# Designing a minibinder against a DUF4235 protein

The target was a DUF4235 domain-containing protein from Sphingobacteriaceae.

Target sequence: MSFFRNIVPALAGSIALNIIHELARKRSNDVPRVNEIAEEGIEKAWLATGNKPPKRNNLYGIALTSDIVANTAFFRTISGNTPKETWTKGLLLGAAAGIGTLTMTEPLGLDDKPVNRNPKVQALTILYYVVGGLVTAGVYNAINRDEKTEISD

Starting binder: GLLELIAEARKLAKESPNRPENEEILDMIIATGDTAKKGTGGDPEEVKIVDAVVAIIVKLLIEYLKQENAN

Backbone model:
């Protein structure tokens, strides 16, 4: 099932990104806070539809879920004809997602300071997404290597 | 090249008031790069791509460490 082959690797990468993000947030105040960008986006979307934004506790949960969904949607583009192609694509698309978060958040009308406020936070933002992309590629290769080995060997 | 950038980052991280945290961050960047290189199987063109990505991240860390020392 193509859904299984594309979505499950992307979900794994998105979860890995979120785990690293949460572990780092618990240890330091000077690390990326990607959740704050999602929280602002959700508040603005609610207000734009004429609705009251969710309360703070619900907002965090919605933001976490939205980050996982959005990153899964992006990482599902990581695929390839060979394991090496997929792996390199995971690295490049991961780096592109991190750089894109740094460069496109402010033009989208969101405060980019949680991910862009100093070069250390910028470095870690790119690193988080690179890890997510590599996990996505690794899981994709593991799932599709088994099927590819049976078919193409 | 990348080895020179990593050496500069290590020197600056050792001089940092937040040395344990900043050395750990550098270690994570290096470990991620090493893992990415293993996945390439050593292909020279793919290793070059990994080195370019890691260099971007290390350059940002160096910029931070220089700013930290200036403050």
């Amino acid at each position: 099932m193509s859904f299984f082959r594309n979505i499950v690797p992307a979900l794994a990468g998105s979860i890995a990104l979120n785990i690293i993000h949460e572990l780092a947030r618990k240890r330091s105040n000077d690390v990326p806070r990607v959740n704050e960008i999602a929280e602002e986006g959700i508040e603005k979307a609610w207000l734009a539809t004429g609705n009251k934004p969710p309360k703070r506790n619900n907002l965090y949960g919605i933001a976490l879920t939205s980050d996982i969904v959005a990153n899964t949607a992006f990482f599902r583009t990581i695929s390839g004809n060979t394991p090496k192609e997929t792996w390199t694509k995971g690295l490049l698309l991961g780096a592109a997602a991190g750089i894109g978060t740094l460069t496109m958040t402010e033009p989208l009308g969101l405060d980019d300071k949680p991910v862009n406020r100093n070069p250390k936070v910028q470095a870690l933002t790119i690193l988080y997404y690179v890890v997510g992309g590599l996990v996505t590629a690794g899981v994709y290769n593991a799932i599709n290597r088994d099927e590819k080995t049976e078919i193409s060997d | 090249g990348l080895l020179e950038l990593i050496a500069e980052a290590r020197k600056l991280a050792k001089e940092s008031p937040n040395r344990p945290e900043n050395e750990e961050i550098l270690d994570m960047i290096i470990a991620t790069g090493d893992t990415a290189k293993k996945g390439t199987g050593g292909d020279p063109e793919e290793v070059k791509i990994v080195d370019a990505v890691v260099a971007i991240i290390v350059k940002l860390l160096i910029e931070y460490l220089k700013q930290e020392n200036a403050n």

All structures and binding outcomes here came from computation, not experiment.

## Helix 3 and the target's Pro119

In trial 1, with phenylalanine in place of the binder's Leu60, predicted affinity fell sharply. Leucine had rested against the target's Pro119, Gln122 and Ala123, whereas the variant could not be placed reliably. The rigid ring may have been too bulky there.

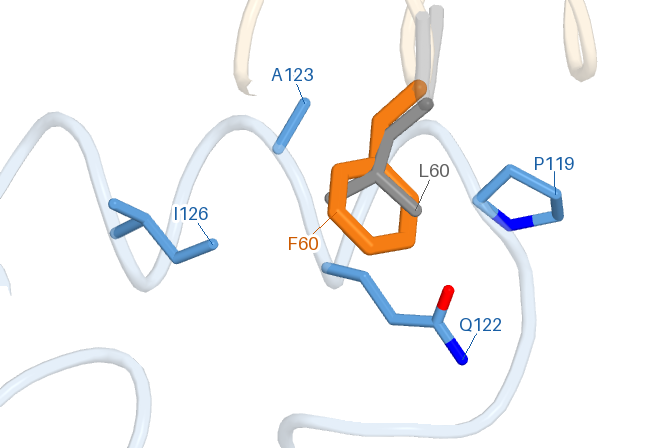
Phenylalanine (orange) in place of Leu60 (gray), with the target's Pro119, Gln122, Ala123 and Ile126 in blue. The close-ups each come from a single predicted structure, whose polar contacts are dashed; the text counts only contacts that most of the models share.

Trial 2, proline in place of Gln67, was expected to leave the binder far less able to bind. Glutamine had touched the target's Pro119, and no dependable complex emerged after the edit. Proline lacks a backbone amide hydrogen and probably disturbed the end of helix 3.

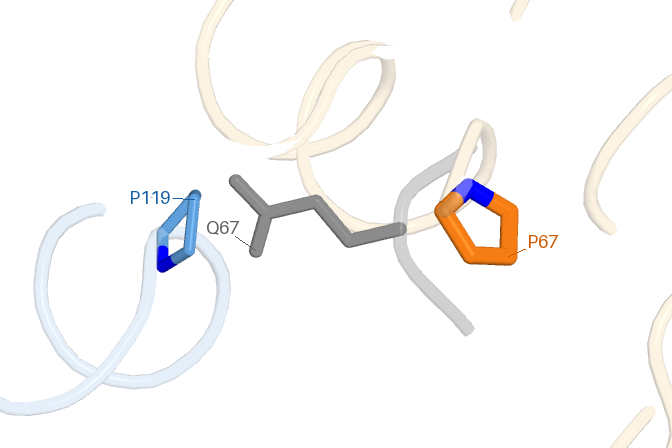
Proline in place of Gln67, beside the target's Pro119.

## Helices 2 and 3 on the target's nonpolar face

Trial 3 put leucine in place of Ile25 and Ile49, isoleucine in place of Met28 and alanine in place of Leu61. It gave a much weaker predicted binder than the incumbent, the best design so far, which was still the starting sequence. Ile25 had lain against the target's Lys120 and Leu124, and Ile49 against its Leu92, while the binder's Met28 and Leu61 made only glancing contact. The variant's placement was uncertain, and no single edit could be blamed.

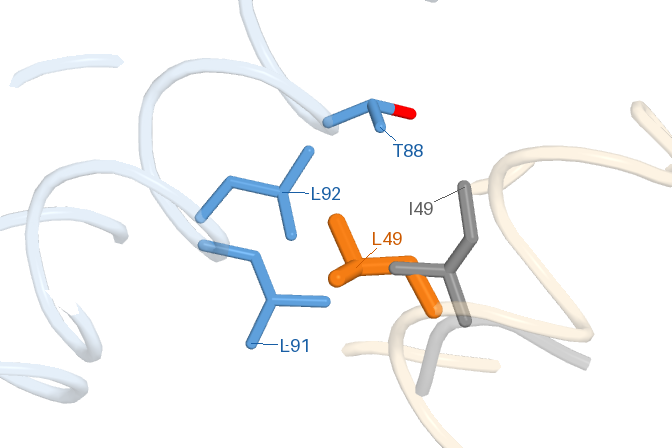
Leucine in place of Ile49, overlaid on the earlier pose near the target's Thr88, Leu91 and Leu92.

Trial 4 put arginine in place of Glu24, valine in place of Glu46, threonine in place of Val50 and phenylalanine in place of Glu63. Computed affinity dropped steeply. Glu24 had formed a salt bridge with the target's Arg27, and arginine brought a like charge close instead. The more polar Thr50 only grazed the target's Leu91, where valine had packed. Val46 and Phe63 retained contact with the target's Lys84 and Pro119, respectively.

Elsewhere, a backbone hydrogen bond to the target's Trp87 moved from the binder's Ala36 to Gly39, among other shifts. Repulsion and looser packing were plausible causes of the drop, but could not be separated.

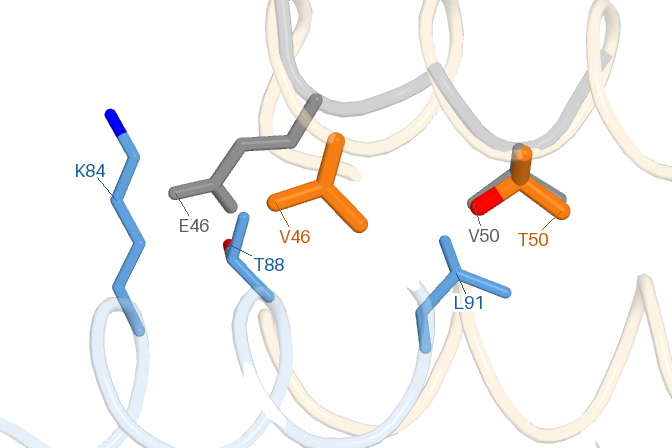
Valine in place of Glu46 and threonine in place of Val50, with the target's Lys84, Thr88 and Leu91.

Trial 5, tyrosine in place of Ile49, was predicted to leave the binder better able to bind. Isoleucine had packed against the target's Leu92, and tyrosine kept that contact while also reaching its Thr88. The ring's wider coverage apparently outweighed the loss of Leu60's contact with the target's Pro119 and of Tyr64's hydrogen bond to the target's Asp30. Tyr49 was carried forward.

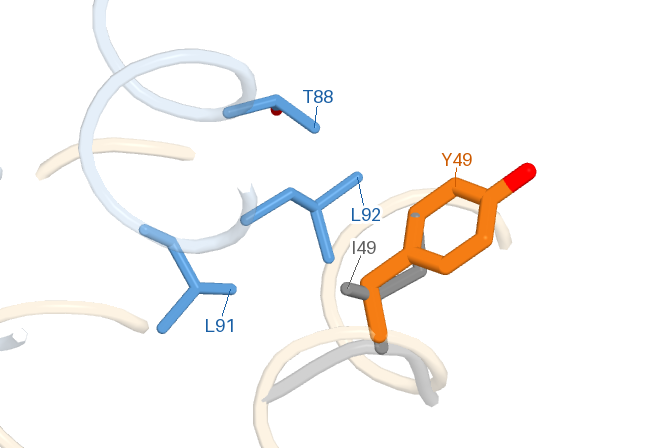
Tyrosine in place of Ile49, with the target's Thr88, Leu91 and Leu92.

Trial 6, methionine in place of Ile57, gave a binder comparable to the incumbent in predicted strength. Methionine kept isoleucine's contacts with the target's Ile126 and Leu127 but lost its Ala123, while the binder's Leu60 regained the target's Pro119. This nonpolar patch seemed to tolerate a more flexible hydrophobic chain without rewarding it. Ile57 stayed.

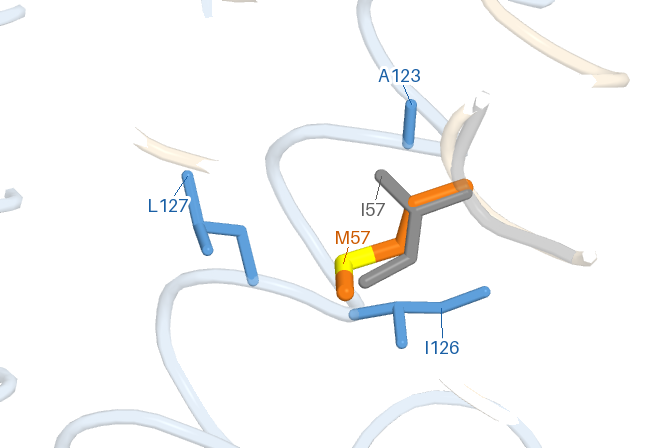
Methionine in place of Ile57, with the target's Ala123, Ile126 and Leu127.

Trial 7 combined arginine in place of Glu21, phenylalanine in place of Ile29, leucine in place of Ile57 and methionine in place of Tyr64. Modelled affinity fell a long way, and no trustworthy pose was found. Glu21 had paired with the target's Lys120, so charge reversal was one suspect. However, the edits also altered Ile57's hydrophobic patch, Ile29 beside it, and Tyr64's packing site along the target's Asn118, Pro119 and Lys120.

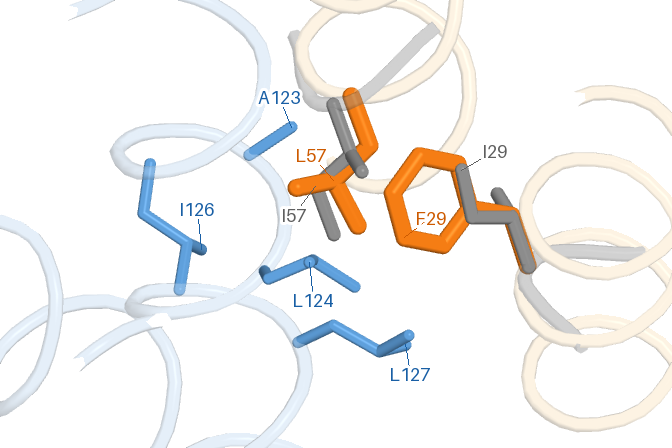
Leucine in place of Ile57 and phenylalanine in place of Ile29, overlaid on the earlier pose with the target's Ala123, Leu124, Ile126 and Leu127.

Trial 8, glutamine in place of Ile29, was expected to make the binder much less able to bind. Isoleucine had only brushed the target's Leu127, yet the variant had no reliable placement. So light a contact hardly explained the result. Perhaps a polar amide was poorly tolerated among hydrophobic neighbours, including the binder's own.

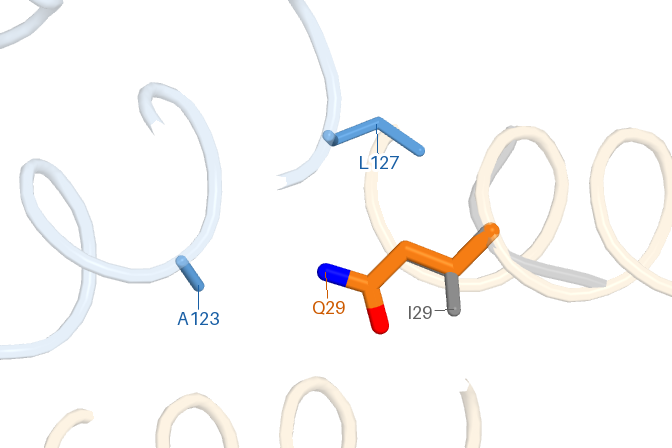
Glutamine in place of Ile29, overlaid on the earlier pose near the target's Ala123 and Leu127.

## Polar contacts and the packing beside them

Trial 9, arginine in place of Glu24 alone, produced a far weaker predicted binder than the incumbent. The edit removed the acidic partner of the target's Arg27, and the binding geometry became uncertain. Together with the like charges seen in trial 4, this suggested that a positive side chain was unsuitable here.

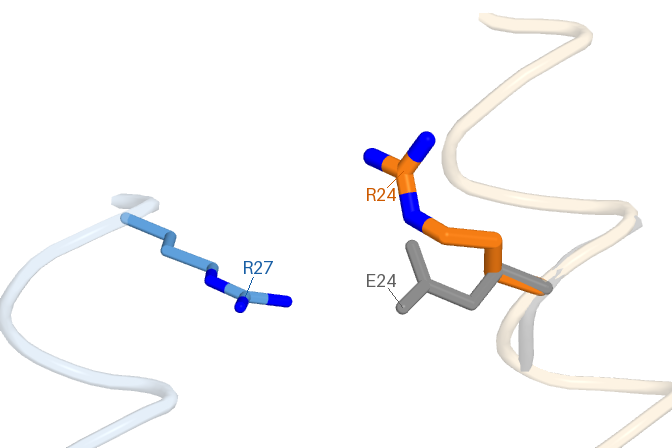
Arginine in place of Glu24, beside the target's Arg27.

Trial 10 put glutamate in place of Asp43, glycine in place of Glu46 and methionine in place of both Tyr49 and Val53. Predicted affinity declined sharply. On the target, Thr88 had hydrogen-bonded with the binder's Glu46, Thr88 and Leu92 had supported its Tyr49, and Leu91 and Ala95 its Val53. The binder's Asp43 had scarcely reached the target. With no credible pose, lost packing could not be distinguished from glycine loosening the helix.

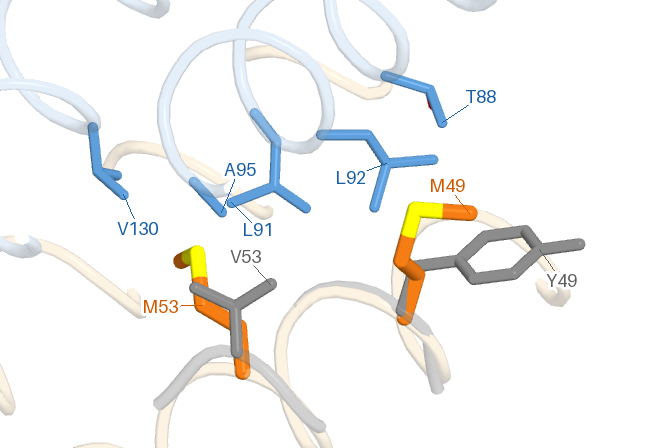
Methionine in place of Val53 and Tyr49, overlaid on the earlier pose with the target's Thr88, Leu91, Leu92 and Ala95.

Trial 11, lysine in place of Leu60, was computed to improve the binder's ability to bind. Lysine preserved packing against the target's Gln122 and Ala123, reached its Ile126 and added a hydrogen bond to its Gln122. The binder's Ala36 lost its backbone hydrogen bond to the target's Trp87. A flexible carbon chain with a polar tip apparently suited this mixed surface better than leucine or the phenylalanine of trial 1. Lys60 joined Tyr49 in the incumbent.

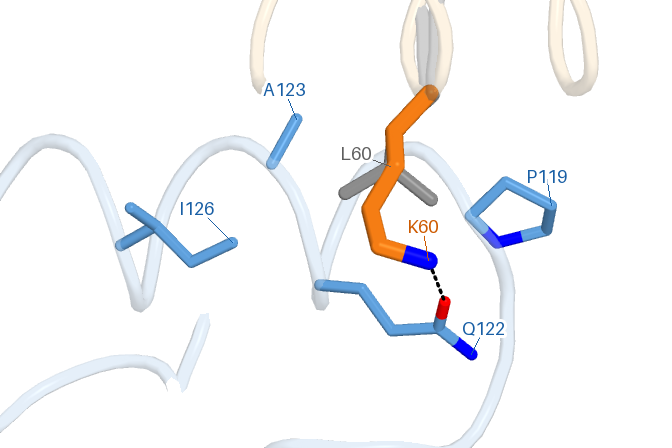
Lysine in place of Leu60, with the target's Pro119, Gln122, Ala123 and Ile126.

Trial 12 put leucine in place of Glu24 and Val50, and alanine in place of Gly39 and Val53. The result was modelled as much weaker than the incumbent, with no settled pose. Leu24 could not form the salt bridge to the target's Arg27, and the valines that had fitted against the target's Leu91 were both resized. Gly39's backbone had also been hydrogen-bonded to the target's Trp87. Any of these edits could have contributed.

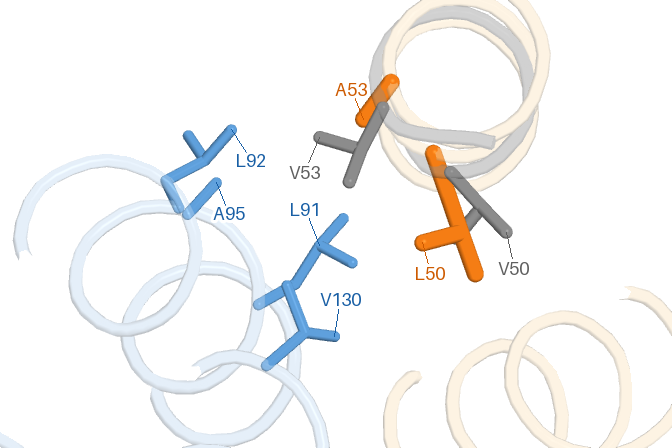
Alanine in place of Val53 and leucine in place of Val50, overlaid on the earlier pose with the target's Leu91, Leu92, Ala95 and Val130.

Trial 13 put arginine in place of Asn22, asparagine in place of Ile25 and phenylalanine in place of Ile29 and Leu61. Expected affinity went far down. Ile25 had covered the target's Lys120 and Leu124, and Ile29 by now sat against the target's Leu127, while the binder's Asn22 and Leu61 were marginal contacts. The variant could not be positioned with confidence, leaving lost hydrophobic packing, crowding and repulsion from the target's Lys120 all possible.

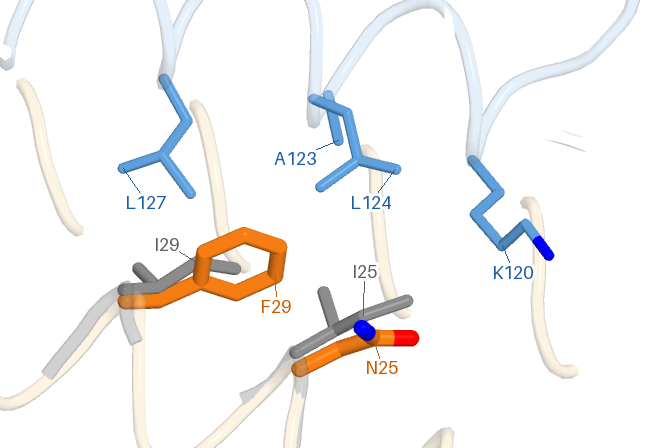
Phenylalanine in place of Ile29 and asparagine in place of Ile25, overlaid on the earlier pose with the target's Lys120, Ala123, Leu124 and Leu127.

Trial 14 combined serine in place of Glu21, glutamate in place of Thr32, valine in place of Ile57 and lysine in place of Glu63. The variant was predicted to be far less able to bind, and its pose was unresolved. In order, the edits removed a salt bridge to the target's Lys120, put a charge by its nonpolar Leu127, shortened a chain facing its Ile126 and reversed a charge beside its Pro119. Their separate costs remained unknown.

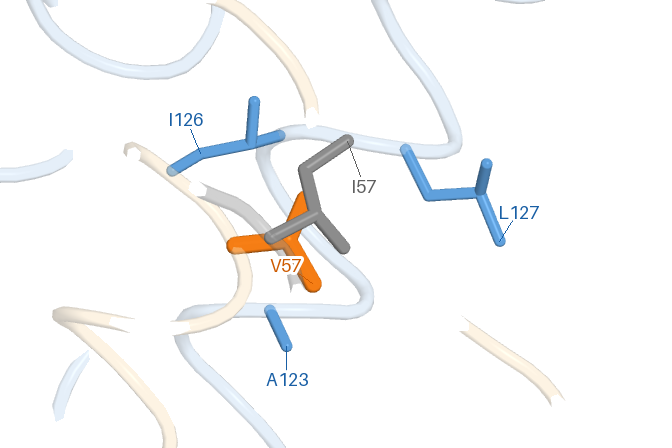
Valine in place of Ile57, overlaid on the earlier pose with the target's Ala123, Ile126 and Leu127.

## Around the target's Leu127, Lys84 and Trp87

Trial 15 put phenylalanine in place of Met28, isoleucine in place of Thr40, leucine in place of Glu46 and histidine in place of Tyr64. It gave a stronger predicted binder than the incumbent. Where methionine had skimmed the target's Leu127, phenylalanine packed against its Ile20, Leu127 and Val131. Ile40, like threonine, made only faint contact. Leu46 kept packing against the target's Lys84 but lost glutamate's packing and hydrogen bond with its Thr88. His64 retained the target's Pro119 and Lys120 but not its Asn118.

A ring filling a hydrophobic patch was an attractive explanation, although no variant isolated it. All four edits were carried forward.

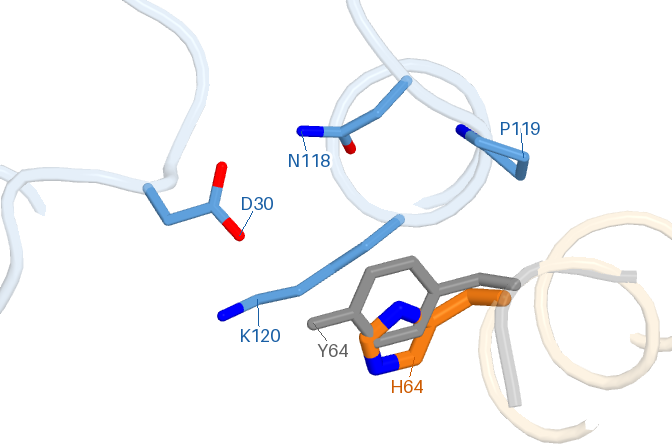
Histidine in place of Tyr64, with the target's Asp30, Asn118, Pro119 and Lys120.

In trial 16, with methionine in place of Gly39, computed affinity went down. Glycine had lightly touched the target's Lys84 and Trp87. Methionine packed against that tryptophan, as the binder's Ile40 now did, and its Glu45 gained a salt bridge to the lysine. However, the binder's Phe28, Ile29 and Thr35 lost packing against the target's Val131, Leu127 and Trp87, respectively. The added bulk may have shifted helix 2, trading established contacts for local ones. Gly39 stayed.

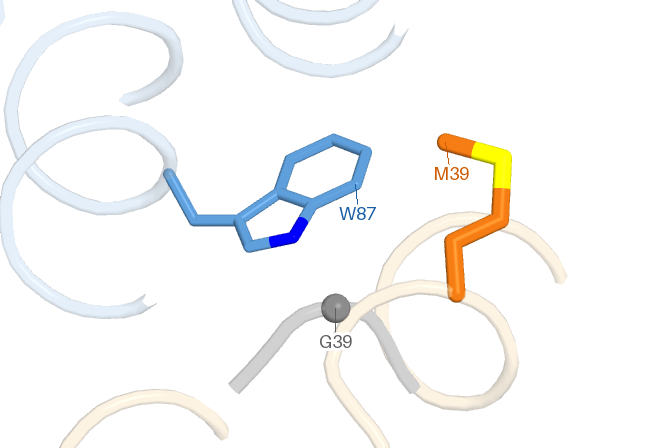
Methionine in place of Gly39, beside the target's Trp87.

Trial 17, valine in place of Leu46, was expected to leave the binder less able to bind. Both side chains lay against the target's Lys84. Meanwhile, the target's Trp87 gained a backbone hydrogen bond with the binder's Gly39 and packing with its Ile40, but lost its Thr35. These contacts did not clearly explain the decline, though valine's lower helix propensity may have mattered. Leu46 stayed.

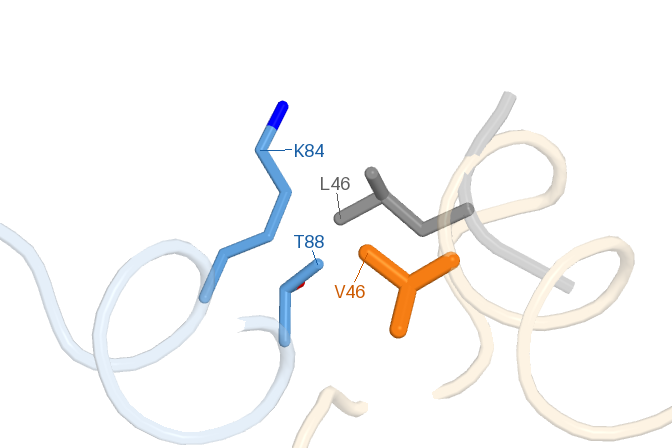
Valine in place of Leu46, with the target's Lys84 and Thr88.

## The whole interface

The best design came from trial 15 and was predicted to bind far better than the starting sequence. It carried Phe28, Ile40, Leu46, Tyr49, Lys60 and His64.

Final binder: GLLELIAEARKLAKESPNRPENEEILDFIIATGDTAKKGIGGDPELVKYVDAVVAIIVKKLIEHLKQENAN

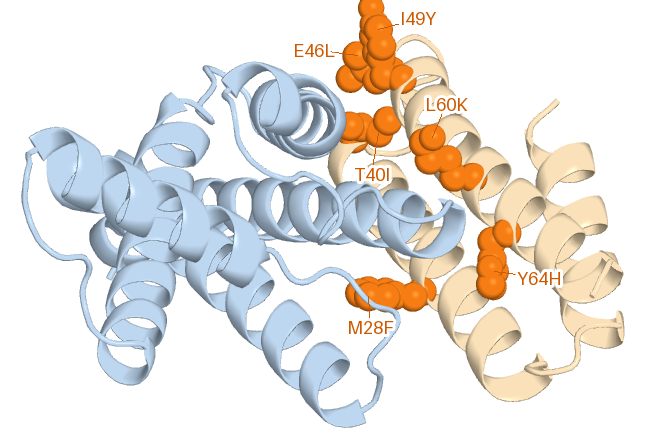
The final complex, with the target in pale blue, the binder in pale orange and the side chains that differ from the start as orange spheres.

The predictions favored a largely hydrophobic face spread across two binder helices. On helix 2, Ile25, Phe28, Ile29 and Thr32 covered the region around the target's Leu124 and Leu127. On helix 3, aromatic Tyr49 and compact Val50 and Val53 covered the target's Leu91, Leu92 and Ala95. Binder position 57 accepted isoleucine or methionine, and position 46 did better with leucine than valine.

Around that face, the favored designs kept acidic Glu21 and Glu24 for the target's Lys120 and Arg27, although the Arg27 bridge was not among the final contacts. They also placed a flexible hydrogen-bond donor at position 60 for the target's Gln122, and grouped Glu63, His64 and Gln67 around the target's Pro119.

Single edits argued against arginine at binder position 24, polar glutamine at 29, methionine's bulk at 39, phenylalanine at 60 and proline at 67. The clearest predicted gains came from tyrosine at 49 and lysine at 60, each of which kept its predecessor's contacts while reaching a little more of the target.